# Fitting a nanobody to the helical face of a DUF2247 protein

The site on this target, a DUF2247 family protein from Pseudomonadota, poses a mixed chemical problem. Its helices and adjoining loops display tryptophans and leucines beside polar and charged groups. Covering the nonpolar surface is generally favorable, but each polar group buried along with it gives up water and needs a new partner.

Target sequence: MRSQSDILEDIANFKPMAGSWLPLDNLLNELWLAGEPSVSILPTLFGVFERFPADDGAGVLWSIVHGVEALPYNYEPLLRESYSRTPSEMARIMLARLAKSSGAA

Starting nanobody sequence: QLQLVESGGGLVQAGGSLRLSCTASGRTDVMGWFRQGPGKEREFVALIYVGDGDTYYADSVKGRFTISRDNAKNTLYLQMNSLKSEDTAVYYCAADRSVFSGLYNFKYWGKGTRVTVSS

This is the structural model for those sequences.
């Protein structure tokens, strides 16, 4: 099983070749299976949203959404920083979901 | 182990409607519909979060398909309207009891139900 940092490097360098997002799905699955990820993974994961701001990755980016939401970290500051830097549809959705669950909206 | 059983597939003319069902044998946290057309990779269709009921769709089906769930019956539905020939595929129900997975790497999958859209 590869180190978290090696998996993150591949995620950070991912591009959909011939339109395929399945390699990213496999990388994300590998990340989740490697054990409890540290909070330090969040900038790399939100970076995927920023690199593909109009895309859901043929659904693959939903793995990021539900995995991050289940982690025991307060991801909101990093998510808002990501959205401010490069607005993305997936980050917008996560912010909307966060507002709904907190009752603030 | 969790079992998923799809039903409701069949032959339908373009412009028609069809409703798929998927019954889960136990608790799920996230469920979705996927499909695989002839000669194509399996593709995401729709997702539902069981807890809050939020739903999300592939762009190719937005406005035509509706995912829903009956929590009391542990049954997932896909209402498919305005069907097109490109919707022809085997449709798979998928689910996981953990959200720590790739979207196409959910732990539990049904055997699929075939939908054929004829012109």
């Amino acid at each position: 099983m590869r180190s978290q940092s090696d998996i993150l490097e591949d995620i950070a360098n991912f591009k959909p070749m011939a339109g395929s997002w399945l390699p990213l799905d496999n990388l994300l699955n590998e990340l989740w299976l490697a054990g409890e990820p540290s909070v330090s993974i969040l900038p790399t994961l939100f970076g995927v949203f920023e690199r593909f701001p109009a895309d859901d990755g043929a659904g693959v980016l939903w793995s990021i959404v539900h995995g991050v939401e289940a982690l025991p970290y307060n991801y909101e500051p990093l998510l808002r920083e990501s959205y401010s830097r490069t607005p993305s549809e997936m980050a917008r959705i996560m912010l909307a979901r966060l507002a709904k669950s907190s009752g603030a909206a | 182990q969790l079992q998923l059983v799809e039903s409701g597939g069949g032959l339908v003319q373009a412009g028609g409607s069809l409703r798929l069902s998927c019954t889960a044998s136990g608790r799920t946290d996230v469920m979705g519909w996927f499909r695989q057309g002839p000669g194509k990779e399996r593709e995401f269709v729709a997702l539902i979060y069981v807890g809050d009921g939020d739903t999300y769709y592939a762009d190719s089906v937005k406005g035509r398909f509706t995912i829903s769930r009956d929590n009391a019956k542990n049954t997932l539905y896909l209402q498919m309207n305005s069907l097109k020939s490109e919707d022809t595929a085997v449709y798979y129900c998928a689910a996981d009891r953990s959200v720590f997975s790739g979207l196409y790497n959910f732990k539990y999958w049904g055997k699929g139900t075939r939908v054929t859209v004829s012109s």

Every structure and outcome here is computed, and none comes from a binding measurement. Residues are numbered sequentially along each chain, not by an antibody scheme.

At the start, binder residues 99 to 105, in the third complementarity-determining region (CDR3), lie across the target's helices. The binder's CDR2 region meets target Trp62, His66, Arg97 and Lys100. Each design makes one mutation in the best design so far.

## Design 1: Val99Pro

Binder Val99, in CDR3, rests against target His66. As a result of Val99Pro, predicted affinity increases, and the mutation is carried forward.

Proline keeps the His66 contact and also reaches target Ala70, while binder Glu41 gains a contact with target Leu22. The loop may sit more comfortably without valine's branch next to the backbone, so the added contacts are not necessarily the cause.

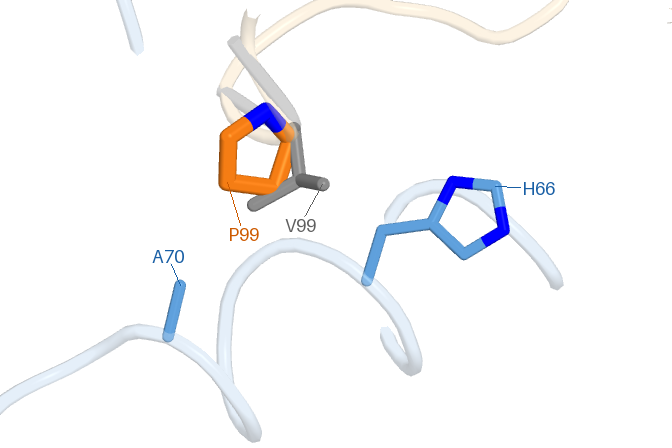
Val99Pro beside target His66 and Ala70, with the old side chain in gray, the new one in orange and target residues in blue. Only one of the repeated predictions is pictured each time, with dashes for its possible hydrogen bonds; the text follows the consensus of the predictions, so the two can differ.

## Design 2: Gly102Gln

Binder Gly102 forms a hydrogen bond to target Asn29 through its backbone. With the best design so far as the baseline, Gly102Gln sharply lowers predicted affinity.

No reliable bound structure emerges, and glycine stays. Where the backbone comes this close to a helix, there may be little room for a side chain.

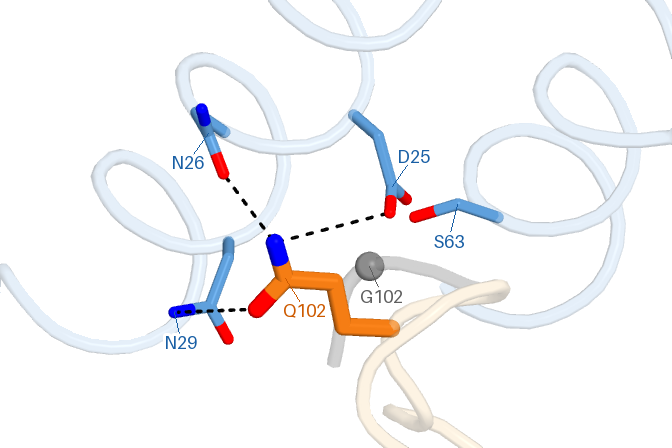
Gly102Gln with target Asp25, Asn26, Asn29 and Ser63.

## Design 3: Tyr104Ala

Binder Tyr104 lies against target Leu22, Asp25 and Val60. Its backbone hydrogen-bonds to Asp25, and its hydroxyl to the backbone of target Ala58. The predicted effect of Tyr104Ala on binding is strongly detrimental, so tyrosine is kept.

The variant cannot be placed on the target with confidence. Alanine has neither a ring to cover nonpolar surface nor a hydroxyl to reach the target's loop, so the mutation probably removes an anchor.

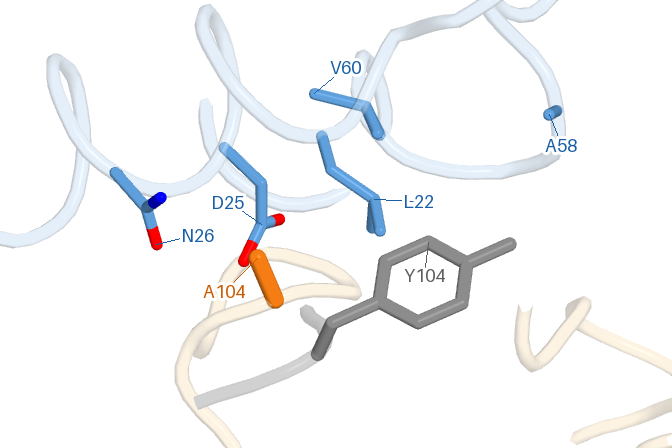
Tyr104Ala laid onto the earlier design's pose, with target Leu22, Asp25, Ala58 and Val60.

## Design 4: Leu103Lys

Binder Leu103 touches target Gly59, and its backbone hydrogen-bonds to target Asp25. The Leu103Lys variant, set against the best design so far, is predicted to be a much weaker binder and is dropped.

Its position on the target is uncertain. Leucine can cover the flat surface at a glycine cheaply, whereas lysine would likely pay to strip water from its charge.

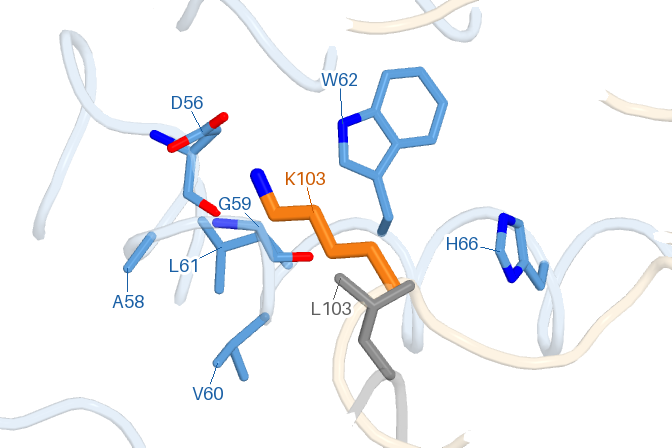
Leu103Lys laid onto the earlier design's pose, near target Gly59, Val60 and Trp62.

## Design 5: Phe100Met

Binder Phe100 occupies a nonpolar patch formed by target Trp32, Gly67, Ala70 and Leu71. As a result of Phe100Met, computed affinity decreases, and phenylalanine stays.

Methionine still meets Trp32, Ala70 and Leu71, but trades Gly67 for target Pro37. A flexible chain probably fills this patch less well than a flat, rigid ring, even though both are hydrophobic.

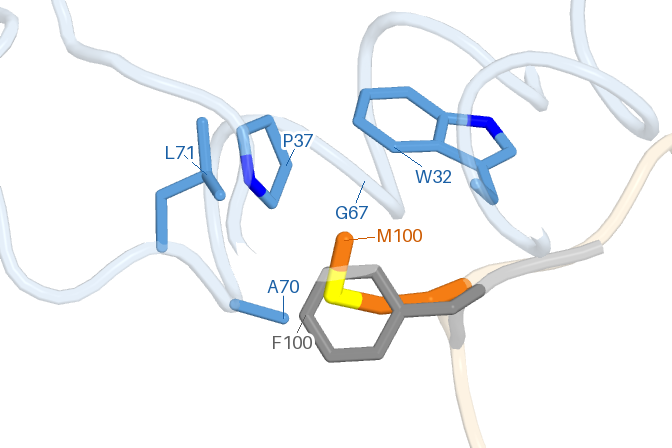
Phe100Met among target Trp32, Pro37, Gly67, Ala70 and Leu71.

## Design 6: Leu103Ala

This mutation trims binder Leu103, which covers target Gly59, to a methyl side chain. Relative to the best design so far, Leu103Ala greatly lowers predicted affinity and is not kept.

Ala103 makes no consistent contact with the target, and the nanobody shifts. Binder Val30 now touches target His66, but binder Glu41 leaves target Leu22, Phe100 leaves target Gly67, and Tyr56 loses a hydrogen bond to target Arg97. Leucine's bulk appears to help seat the wider interface.

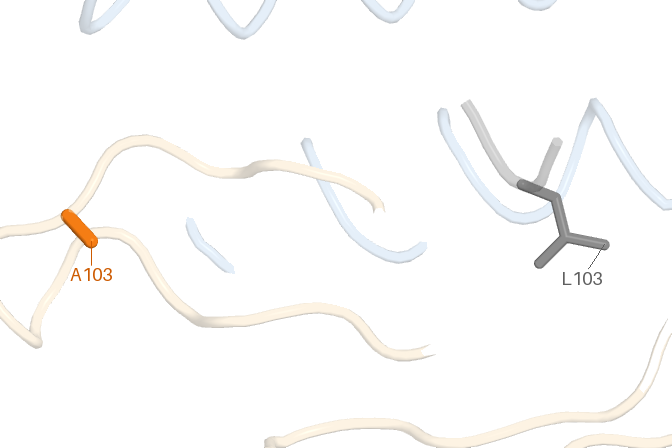
Leu103Ala with the old binder laid onto the new pose, and no target residue close enough to be drawn.

## Design 7: Leu103Arg

Here a long, positively charged side chain replaces binder Leu103 beside target Gly59 and Asp25. The effect of Leu103Arg on modelled binding is severely detrimental, and leucine remains.

The prediction settles on no dependable complex. The nearby aspartate might seem a natural partner, but it bonds to this position's backbone, and a side chain need not point toward it. As with lysine, burying the charge is a plausible cost.

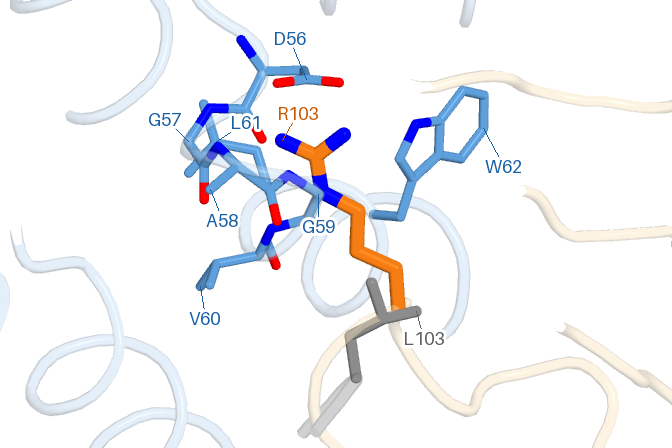
Leu103Arg laid onto the earlier design's pose, with target Asp56, Gly59, Val60 and Trp62.

## Design 8: Gly102Phe

An aromatic ring is added at binder Gly102, whose backbone bonds to target Asn29. The Gly102Phe variant is expected to bind far more weakly than the best design so far and is set aside.

There is no trustworthy pose to inspect. Polar glutamine and nonpolar phenylalanine fare alike, which points to space or backbone shape as the constraint.

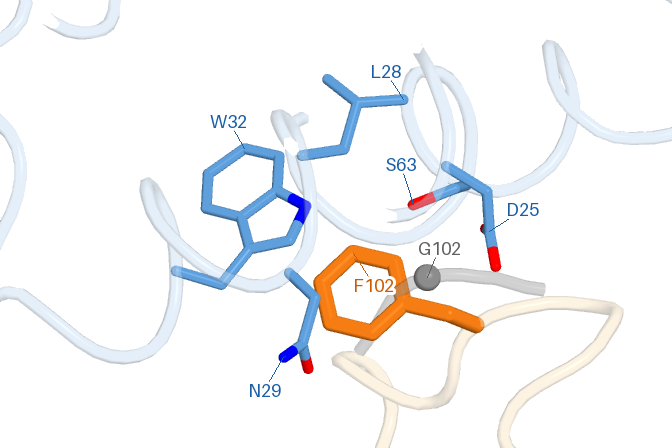
Gly102Phe with target Asp25, Leu28, Asn29, Trp32 and Ser63.

## Design 9: Ser101Tyr

Binder Ser101 uses its backbone to hydrogen-bond to target Ser63. As a result of Ser101Tyr, predicted affinity falls steeply, so serine is retained.

The bound arrangement is unresolved. Tyrosine has the same backbone groups, but its ring may keep the loop from approaching closely enough to use them.

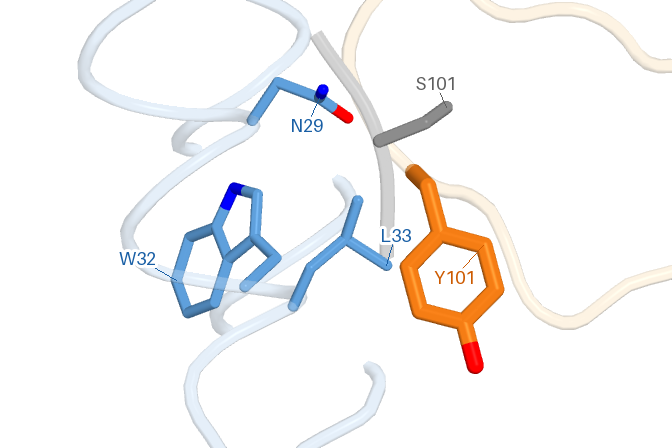
Ser101Tyr with target Asn29, Trp32 and Leu33.

## Design 10: Tyr49Thr

In the best design so far, binder Tyr49 in CDR2 contacts target Trp62, His66 and Arg97, and hydrogen-bonds to His66. Against that baseline, Tyr49Thr greatly lowers computed affinity, and tyrosine stays.

No convincing docked structure is found. Threonine also carries a hydroxyl, but probably lacks the reach and broad surface to replace tyrosine here.

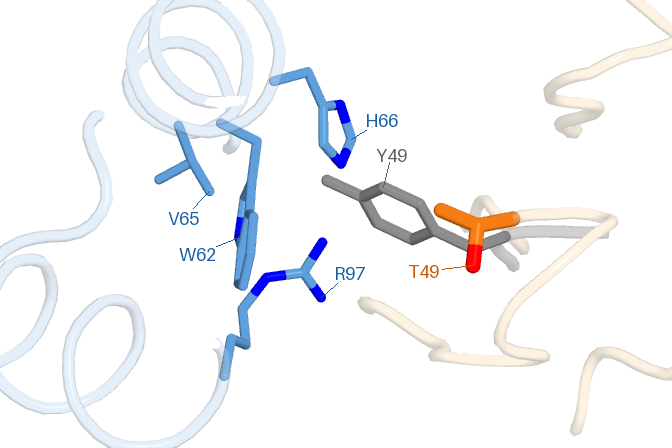
Tyr49Thr with target Trp62, Val65, His66 and Arg97.

## Design 11: Gly102Leu

Binder Gly102, the backbone partner of target Asn29, now receives a branched aliphatic side chain. The predicted effect of Gly102Leu on binding is highly unfavorable, and the mutation is discarded.

The complex is again too uncertain for its contacts to be read. Crowding against the target helix would fit this result as well as the earlier ones.

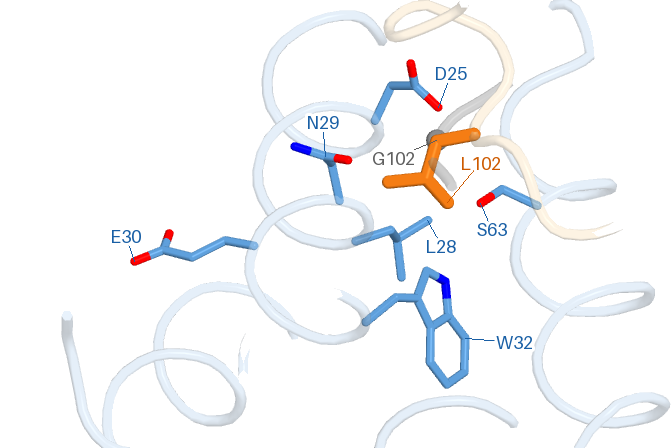
Gly102Leu with target Asp25, Leu28, Asn29 and Trp32.

## Design 12: Pro99Ala

Binder Pro99 touches target His66 and Ala70. The Pro99Ala variant, set against the best design so far, is predicted to be a roughly equivalent binder, and proline stays in place.

Alanine contacts only His66. This suggests that neither the Ala70 contact nor proline's rigid ring is essential, and that the earlier gain may owe more to removing valine.

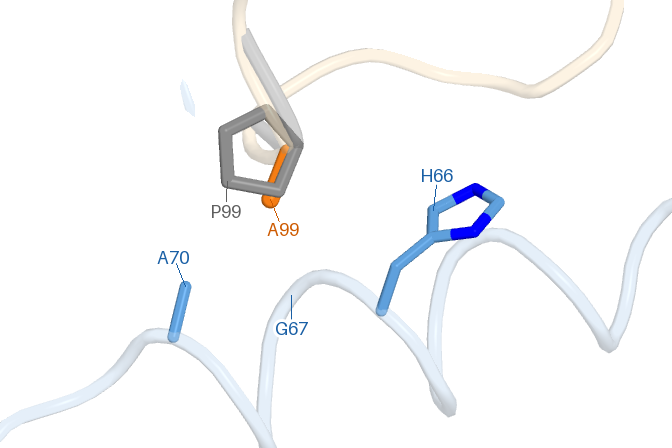
Pro99Ala beside target His66, Gly67 and Ala70.

## Design 13: Gly102Ser

A small polar side chain is added at binder Gly102, where the backbone bonds to target Asn29. As a result of Gly102Ser, modelled affinity decreases sharply, and glycine is kept.

Serine hydrogen-bonds to the backbone and side chain of target Asp25 and touches Asp25 and Asn29, but the backbone bond to Asn29 is gone. Binder Leu103 gains a contact with target Val60 and a backbone bond to target Ser63. Meanwhile, binder Glu41, Phe44 and Leu47 lose their respective contacts with target Leu22, Ala58 and Trp62. Even a small side chain seems to reseat the loop, at a cost that new hydrogen bonds do not repay.

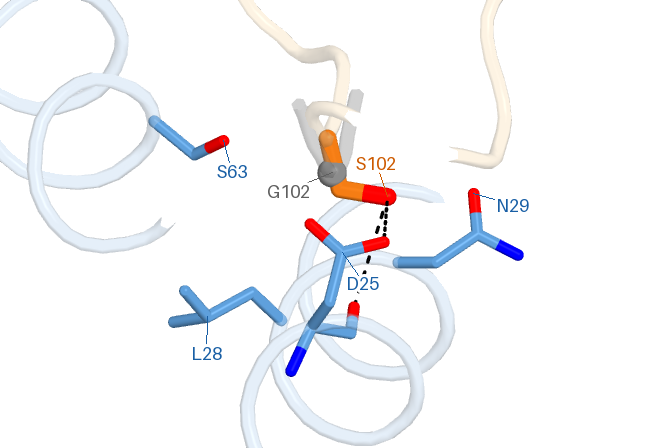
Gly102Ser with target Asp25, Leu28, Asn29 and Ser63.

## Design 14: Leu47Tyr

Binder Leu47, on the strand leading into CDR2, sits against target Trp62 and His66. With the best design so far as the baseline, Leu47Tyr raises predicted affinity, and it is carried forward alongside Val99Pro.

Tyrosine gives up Trp62 but both touches and hydrogen-bonds to His66, which binder Tyr56 now contacts too. Histidine is aromatic and polar, so a ring bearing a hydroxyl plausibly suits it. The gain comes despite binder Asp54 losing its salt bridges to target Arg97 and Lys100, perhaps because water competes well for such surface charges.

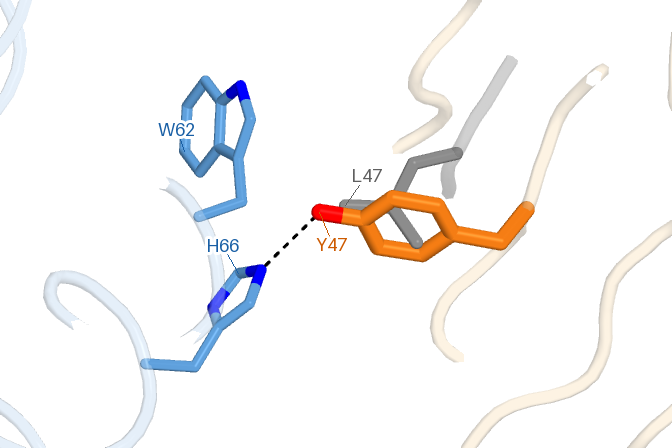
Leu47Tyr beside target Trp62 and His66.

## Design 15: Leu103Ala

With Tyr47 in place, binder Leu103 still covers target Gly59 and bonds through its backbone to target Asp25. The predicted effect of Leu103Ala in this background is strongly detrimental, so leucine stays.

This time no well-defined pose results. Tyr47 apparently cannot make up for the support that leucine gives CDR3.

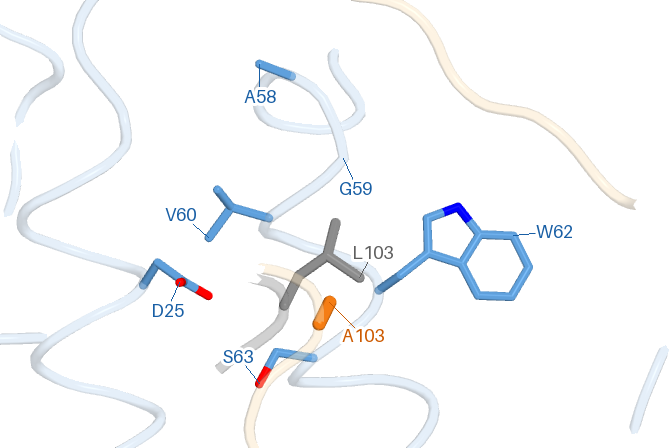
Leu103Ala with target Asp25, Gly59, Val60 and Trp62.

## Design 16: Leu103Phe

A larger nonpolar side chain replaces binder Leu103 over target Gly59. The Leu103Phe variant is predicted to be a weaker binder than the best design so far and is not adopted.

Phenylalanine keeps Gly59 and the backbone bond to target Asp25, and adds target Val60, Trp62 and His66. Target Arg97 gains a contact with binder Tyr49 and salt bridges with binder Asp52 and Asp54, while binder Tyr56 leaves His66. These mostly added contacts do not explain the decline, although the ring may fit with some strain.

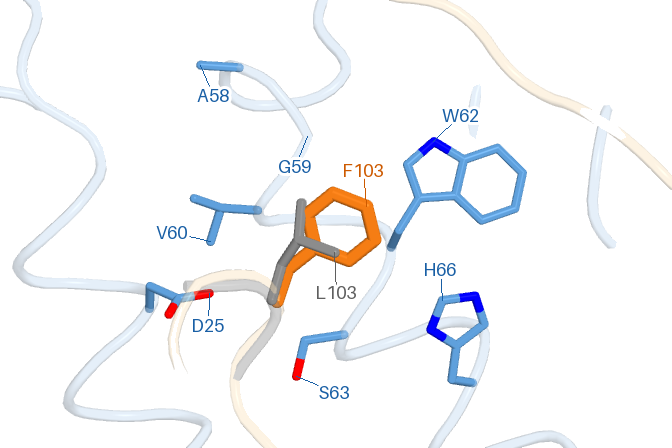
Leu103Phe with target Asp25, Gly59, Val60, Trp62 and His66.

## Design 17: Tyr47Ile

Binder Tyr47 lies against target His66 and hydrogen-bonds to it. As a result of Tyr47Ile, predicted affinity decreases, and tyrosine is retained.

Isoleucine touches target Trp62 instead, and binder Tyr56 also loses His66. Binder Tyr49 gains contacts with target Trp62 and Arg97, and binder Asp52 forms a salt bridge to Arg97. Both leucine and isoleucine trail tyrosine, which supports the inference that His66 favors an aromatic, hydrogen-bonding partner here.

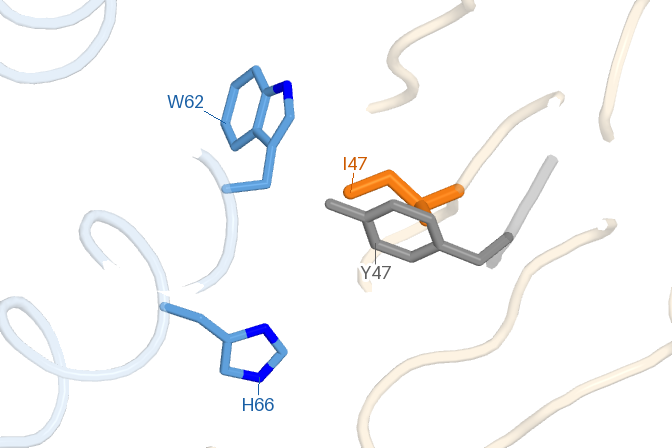
Tyr47Ile beside target Trp62 and His66.

## What this target wants from a binder

The best design overall is Design 14, which carries Leu47Tyr+Val99Pro. It is predicted to bind far better than the starting nanobody, and its interface is modelled with confidence.

Final sequence: QLQLVESGGGLVQAGGSLRLSCTASGRTDVMGWFRQGPGKEREFVAYIYVGDGDTYYADSVKGRFTISRDNAKNTLYLQMNSLKSEDTAVYYCAADRSPFSGLYNFKYWGKGTRVTVSS

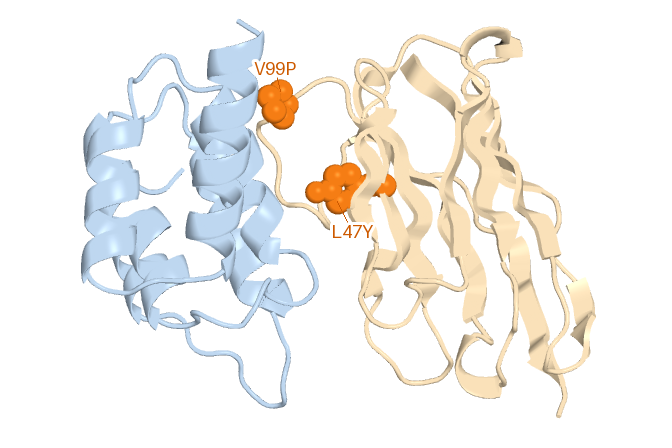
The final complex, with the target in pale blue, the binder in pale orange and the side chains of Leu47Tyr+Val99Pro as orange spheres.

The predictions favor a CDR3 whose backbone lies close enough to hydrogen-bond to target Asp25, Asn29 and Ser63. In the binder, that means glycine at 102 and small serine over bulky tyrosine at 101. Around them, aromatic Phe100 covers the patch at target Trp32, medium-sized aliphatic Leu103 covers target Gly59, and Tyr104 spans target Leu22, Val60 and the Ala58 backbone. Either proline or alanine serves at binder position 99.

Target His66 is the other focus, where the predictions favor tyrosines at binder positions 47 and 49. Binder Tyr56 joins them, Asn105 hydrogen-bonds to target Asp25 and Asn26, and Glu41 to target Ser20, though no mutation tests these residues.

The changes to avoid in the binder are adding a side chain at 102, giving 103 a charge or a different size, and removing the rings at 47, 49, 100 or 104. Extra contacts and salt bridges are a poor guide on this surface, since several designs gain them while losing predicted affinity.